# Shaping an antibody against a Protocadherin Fat 4 cadherin domain

The binder covers a face of neighbouring strands on a cadherin domain of Protocadherin Fat 4, along with the start of the chain and nearby loops. This surface is largely polar, with exposed leucines among its glutamines and a glutamate near a histidine.

Target sequence: GSSHYQAGVPEDAVVGSSVLQVAAADADEGTNADIRYRLQDEGTPFQMDPETGLITVREPLDFEARRQYSLTVQAMDRGVPSLTGRAEALIQLLDVNDNDPVV

The binder is an antibody Fv, made of the variable domains of a heavy chain (HC) and a light chain (LC).

Starting design: VH: QVQLVQSGAEVKKPGASVKVSCKAFGYTFTDSFIHWVRQAPGQGLEWVGWILPILGNTNYAQKFQGRVTMTRDTSISTAYMELSRLRSDDTAVYYCARAHQQRRPLDIWGQGTMVTVSS VL: DIQMTQSPSSVSASVGDRVTIACRASESIRDNLNWYQQRPGKAPQLLIYAADDLESGVPSRFSGSGSGTDFTLTINSLQPEDFATYYCQQARLLPWTFGGGTKLEIK

Every structure and binding verdict here comes from computation, not measurement. Numbering runs sequentially along each chain and follows no antibody scheme. Binder residues are marked HC or LC, and unmarked residues belong to the target. Each mutant is built on and compared with the template, the best design so far.

## HC R103T

Which direction does predicted binding move with HC R103T? Nowhere; it stays about flat.

In CDR-H3, HC R103 forms a backbone-to-backbone hydrogen bond with target H4, whereas threonine only grazes that residue. Neither this bond nor the arginine side chain seems to contribute much. The starting design remains the template.

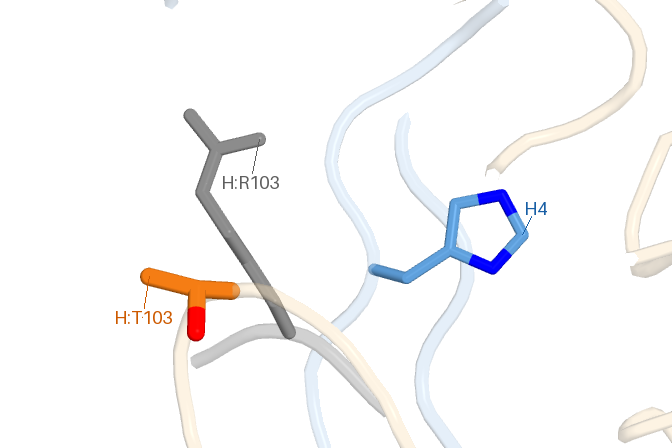
HC R103T beside target H4, with the old side chain in gray, the new one in orange and the target in blue. Each close-up shows one of several predicted models, with close polar atoms joined by dashes; some don't hold up in repeat predictions, and the text doesn't count them.

## HC R104M and LC R92Q

How would you describe the impact of HC R104M with LC R92Q? Strongly negative, by prediction.

HC R104 hydrogen-bonds to target H4 and lies against Y5, Q6 and L90, while LC R92 in CDR-L3 only brushes S70 and L90. The mutant cannot be placed reliably on the target, so its new contacts are unknown. Each substitution removes a positive charge, but this pair cannot separate their effects. Neither is kept.

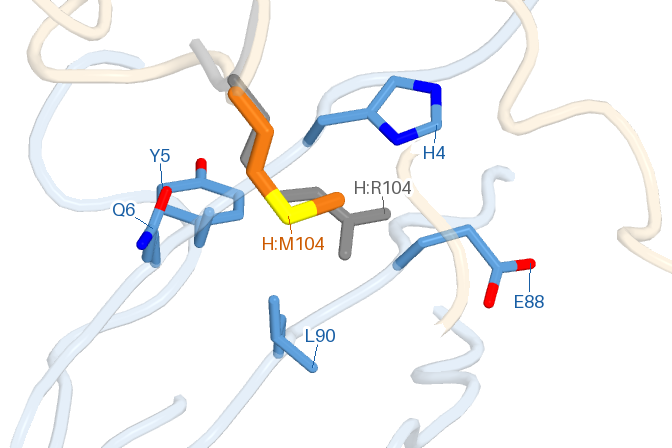
HC R104M with target H4, Y5, Q6, E88 and L90.

## HC R104Q and LC D53Y

How does the mutant with HC R104Q and LC D53Y fare against the template? It is predicted to fare far worse.

Glutamine is polar but lacks the reach and charge of HC R104. In CDR-L2, a bulky tyrosine replaces LC D53, which hydrogen-bonds to the backbone of target G1. No dependable bound structure emerges to show which change matters, and both are dropped.

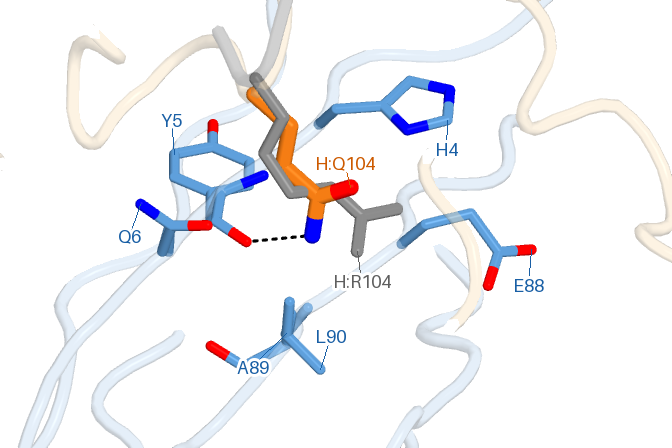
HC R104Q among target H4, Y5, Q6, E88, A89 and L90.

## HC L52I and LC N32H

Does HC L52I with LC N32H at least match the template? No, its predicted binding falls far short.

HC L52 in CDR-H2 sits at the edge of contact with target L94. LC N32 in CDR-L1 is much more involved, both hydrogen-bonding to and nestling against H4 and E88. A larger histidine may fit poorly there, but the mutant's position is uncertain and the isoleucine could also contribute. The template stands.

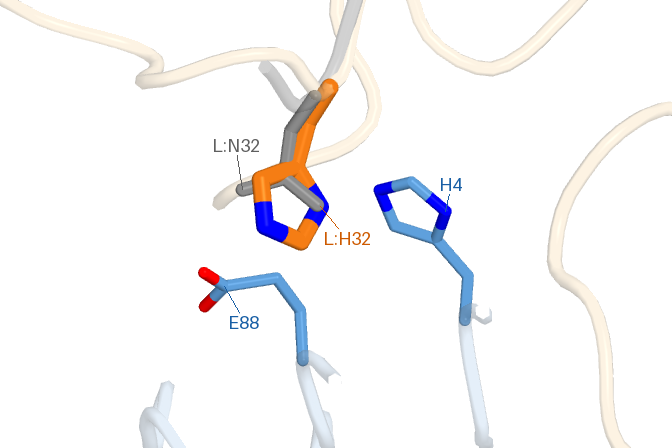
LC N32H next to target H4 and E88.

## HC F33L

Would HC F33L hurt how the binder sticks? Yes, it is predicted to hurt badly.

The ring of HC F33 in CDR-H1 rests on target Q6. With leucine as the only change, the model no longer settles on a convincing complex. Leucine is hydrophobic too, but smaller and not flat, which suggests that this site needs a broad aromatic face. The template keeps its phenylalanine.

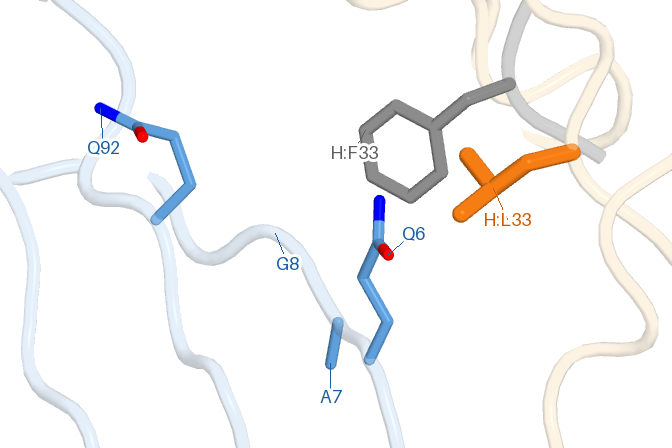
HC F33L with target Q6, A7, G8 and Q92.

## HC N57L and LC R30E

Which way does binding move with HC N57L and LC R30E? Sharply downward, as computed.

HC N57 in CDR-H2 touches target L94 and hydrogen-bonds to the backbone of D95, a bond that a leucine side chain cannot make. LC R30 in CDR-L1 hydrogen-bonds to S70 and T72 and forms a salt bridge with E88, which a glutamate would probably repel. Either change could explain the loss, and there is no trustworthy structure to check. Both are discarded.

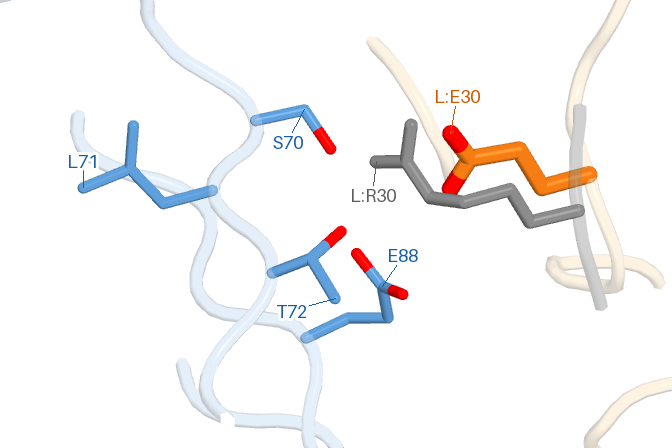
LC R30E with target S70, L71, T72 and E88.

## LC R92Q

What is the impact of LC R92Q alone? It is predicted to be strongly negative.

LC R92 only skims target S70 and L90, yet with glutamine the binder has no clear placement. The contacts do not explain this; the arginine may support the loop or the local charge balance. This substitution could by itself account for the earlier loss with HC R104M, leaving the methionine's effect unknown. The template is unchanged.

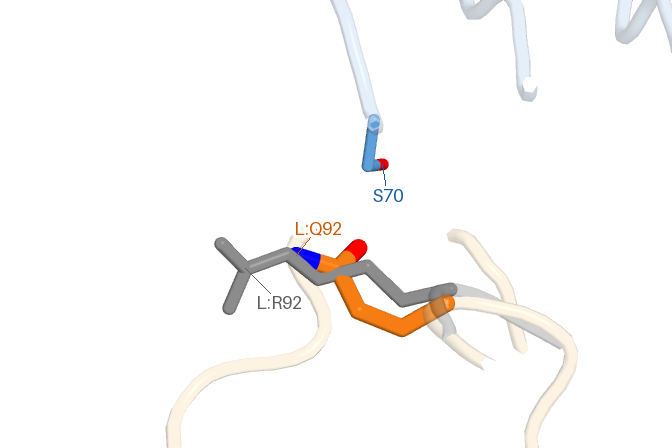
LC R92Q near target S70.

## HC N57L and HC Q101N

How does HC N57L with HC Q101N compare with the template? In the prediction, it fares far worse.

Leucine again removes the side-chain amide that bonds to the backbone of target D95. HC Q101 in CDR-H3 pairs backbone to backbone with Q6, which asparagine could in principle also do, although it may bend the loop differently. The modelled complex is too uncertain to assign blame, and neither substitution carries forward.

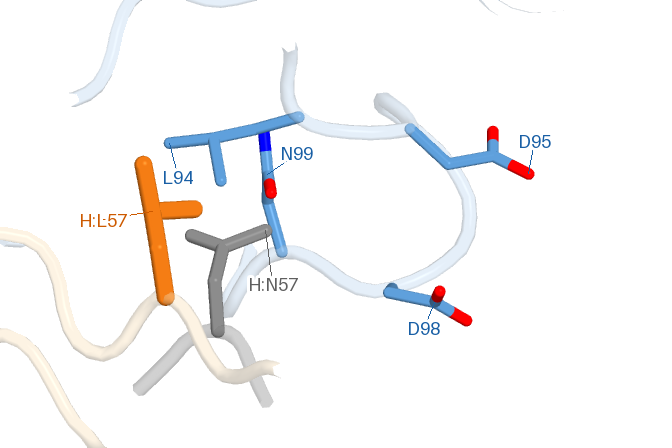
HC N57L with target L94, D95, D98 and N99.

## HC R104A and LC N32L

Is the mutant with HC R104A and LC N32L at least as good as the template? No, it is expected to fall far short.

Alanine removes most of the HC side chain that spans target H4, Y5, Q6 and L90. Leucine is close to LC N32 in size but cannot reproduce its side-chain hydrogen bonding near H4 and E88. No reliable arrangement is found, and either loss could matter. The template stays.

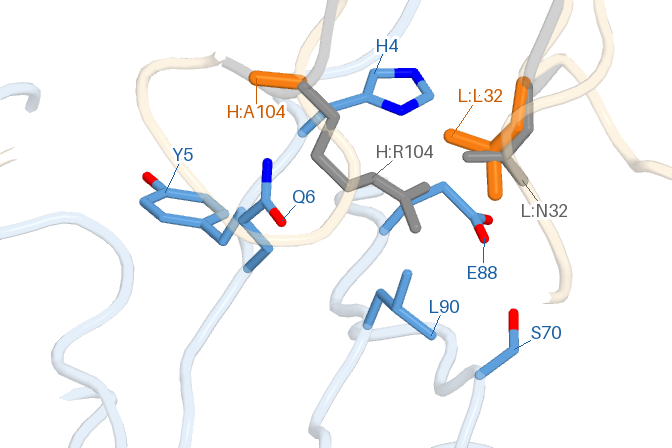
HC R104A and LC N32L laid onto the earlier design's pose, with target H4, Y5, Q6, S70, E88 and L90.

## HC N57D and LC D31T

Would HC N57D with LC D31T weaken binding? Yes, a large loss is predicted.

HC N57D introduces a negative charge where the binder meets target D95, so repulsion is plausible. LC D31T in CDR-L1 removes a like charge near E88, but also replaces a residue that hydrogen-bonds to S2 and H4. The mutant's contacts cannot be read with confidence, and any relief near E88 appears to be outweighed. Neither is retained.

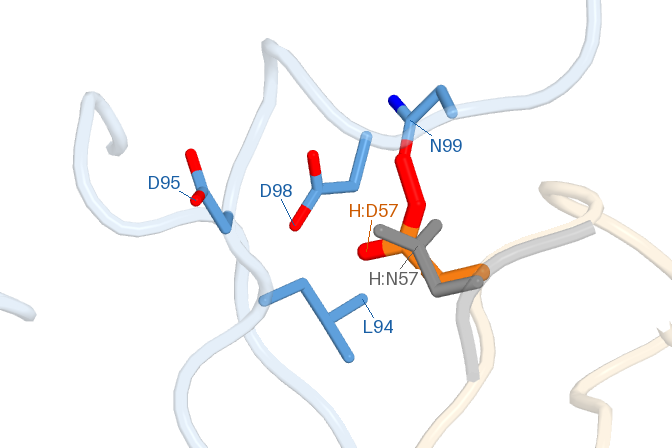
HC N57D with target L94, D95, D98 and N99.

## LC L93H

Where does binding go with LC L93H? Steeply downward, according to the model.

LC L93 in CDR-L3 lies against target Q68 and S70. Although both partners are polar, the more polar histidine leaves the binder without a well-defined position. The shape and nonpolar surface of leucine probably matter more here than an extra chance to hydrogen-bond. Leucine stays.

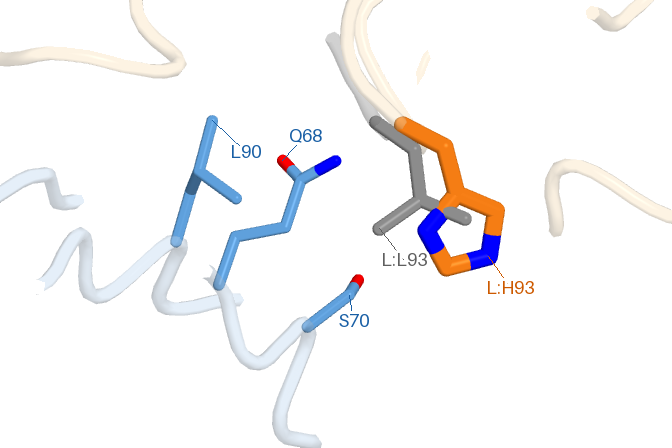
LC L93H laid onto the earlier design's pose, with target Q68, S70 and L90.

## HC R104P

How would you describe the effect of HC R104P? Positive, by prediction.

Arginine hydrogen-bonds to target H4 and contacts Y5, Q6 and L90, whereas proline simply sits against H4 and Q6. The backbone bond from HC R103 to H4 also disappears. Proline restricts the backbone, so it may hold CDR-H3 in a useful shape that repays the lost bonds.

Arginine is evidently not required here. Methionine, glutamine and alanine each come with a second substitution, so their failures do not show that only proline works. This mutant becomes the template.

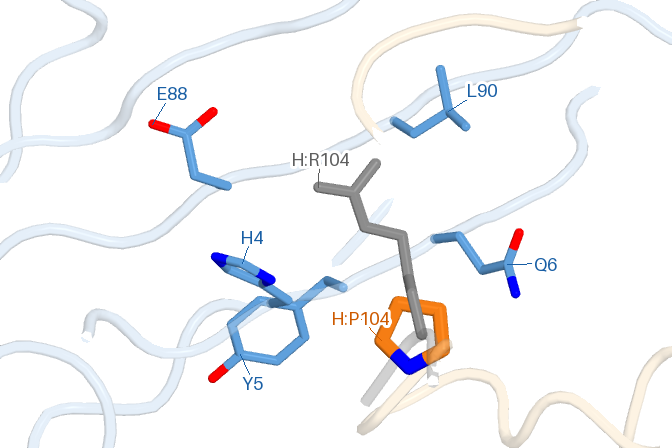
HC R104P with target H4, Y5, Q6, E88 and L90.

## LC R30S

How does LC R30S fare against the new template? It is predicted to fare worse.

Serine hydrogen-bonds to target R86 and E88, but gives up arginine's salt bridge with E88 and its bonds to S70 and T72. Nearby, LC N32 loses its bond to E88, while LC R92 gains contact with S70. A short, neutral side chain seems unable to replace one that links two strands and pairs with a charge. Arginine is retained.

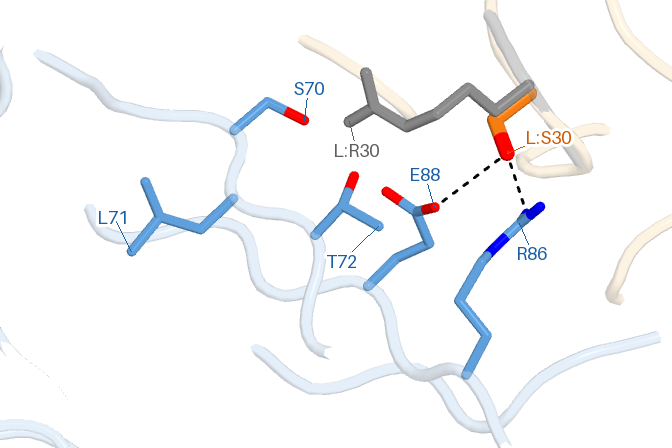
LC R30S with target S70, L71, T72, R86 and E88.

## HC F33W and LC L94Y

Does HC F33W with LC L94Y clear the bar set by the template? Yes, and it surpasses it in predicted binding.

Tryptophan extends the HC contact from target Q6 to A7, G8 and Q92. In CDR-L3, LC Y94 keeps leucine's backbone bond to Q68 and its contact with Q92, adding a hydrogen bond to Q6 and packing against Q6 and L90. HC W50 loses its hydrogen bond to Q92.

The larger rings probably help by covering the strands more fully, though neither can be credited alone. Both join HC R104P in the template.

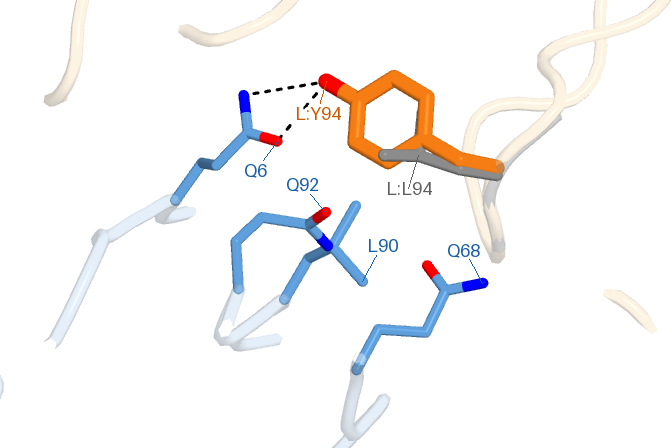
LC L94Y with target Q6, Q68, L90 and Q92.

## HC R103F

Would HC R103F hurt binding? No, the model suggests no real effect.

Both arginine and phenylalanine make only glancing contact with target H4. HC Q101 gains contact with L20 and HC Q102 with Y5, while LC Y94 loses its packing against Q6. As with threonine, the side chain here appears to matter little. The template does not change.

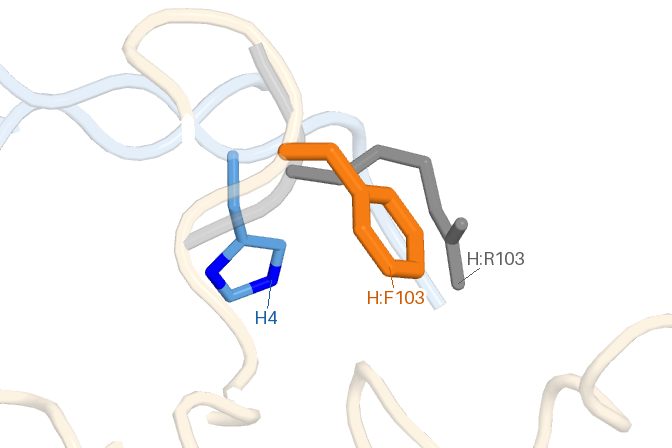
HC R103F beside target H4.

## HC W33F and LC R92F

Which direction does binding take with HC W33F and LC R92F? Downward, as predicted.

The smaller HC ring keeps target Q6 and A7 but no longer reaches G8 or Q92. LC F92 rests on S70 and bonds to it through its own backbone. New hydrogen bonds join HC N59 to Q92 and LC R30 to the S70 backbone, and HC Q102 meets Y5.

Against these gains, HC N57 loses its bond to D95, LC L93 its contact with S70, and LC Y94 its packing against Q6. The result fits a preference for tryptophan, but LC R92F may share the blame. Both are rejected.

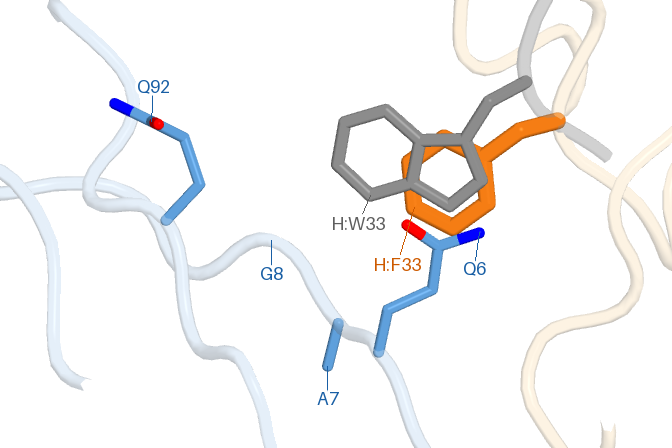
HC W33F with target Q6, A7, G8 and Q92.

## The design with HC F33W, HC R104P and LC L94Y

The best design carries these three substitutions. It is predicted to bind far better than the start, and its interface is modelled with confidence.

Final design: VH: QVQLVQSGAEVKKPGASVKVSCKAFGYTFTDSWIHWVRQAPGQGLEWVGWILPILGNTNYAQKFQGRVTMTRDTSISTAYMELSRLRSDDTAVYYCARAHQQRPPLDIWGQGTMVTVSS VL: DIQMTQSPSSVSASVGDRVTIACRASESIRDNLNWYQQRPGKAPQLLIYAADDLESGVPSRFSGSGSGTDFTLTINSLQPEDFATYYCQQARLYPWTFGGGTKLEIK

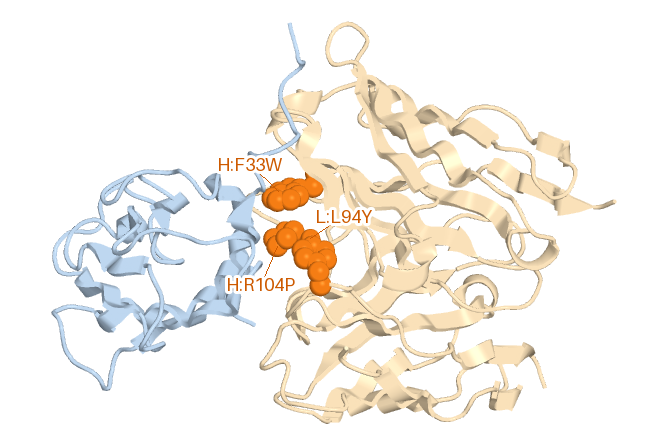
The final complex, with the target in pale blue, the binder in pale orange and side chains that differ from the start as orange spheres.

## What this target wants from a binder

The predictions favor broad aromatic side chains over target Q6 and Q92, supplied together by HC W33 and LC Y94. They also favor a compact, rigid proline at HC 104, which lies against H4 and Y5 in the final model. Neighbouring HC 103 tolerates quite different side chains.

Around target E88, they favor a long, positive side chain at LC 30. They also favor keeping LC L93 against Q68 and S70, and LC R92 despite its sparse contacts. The hydrogen-bonding residues LC D31, LC N32, LC D53 and HC N57 look worth preserving, although that evidence comes only from paired substitutions.

The clearest changes to avoid, by prediction, are leucine at HC 33, serine at LC 30, glutamine at LC 92 and histidine at LC 93. New negative charges facing target E88 or D95 also look risky.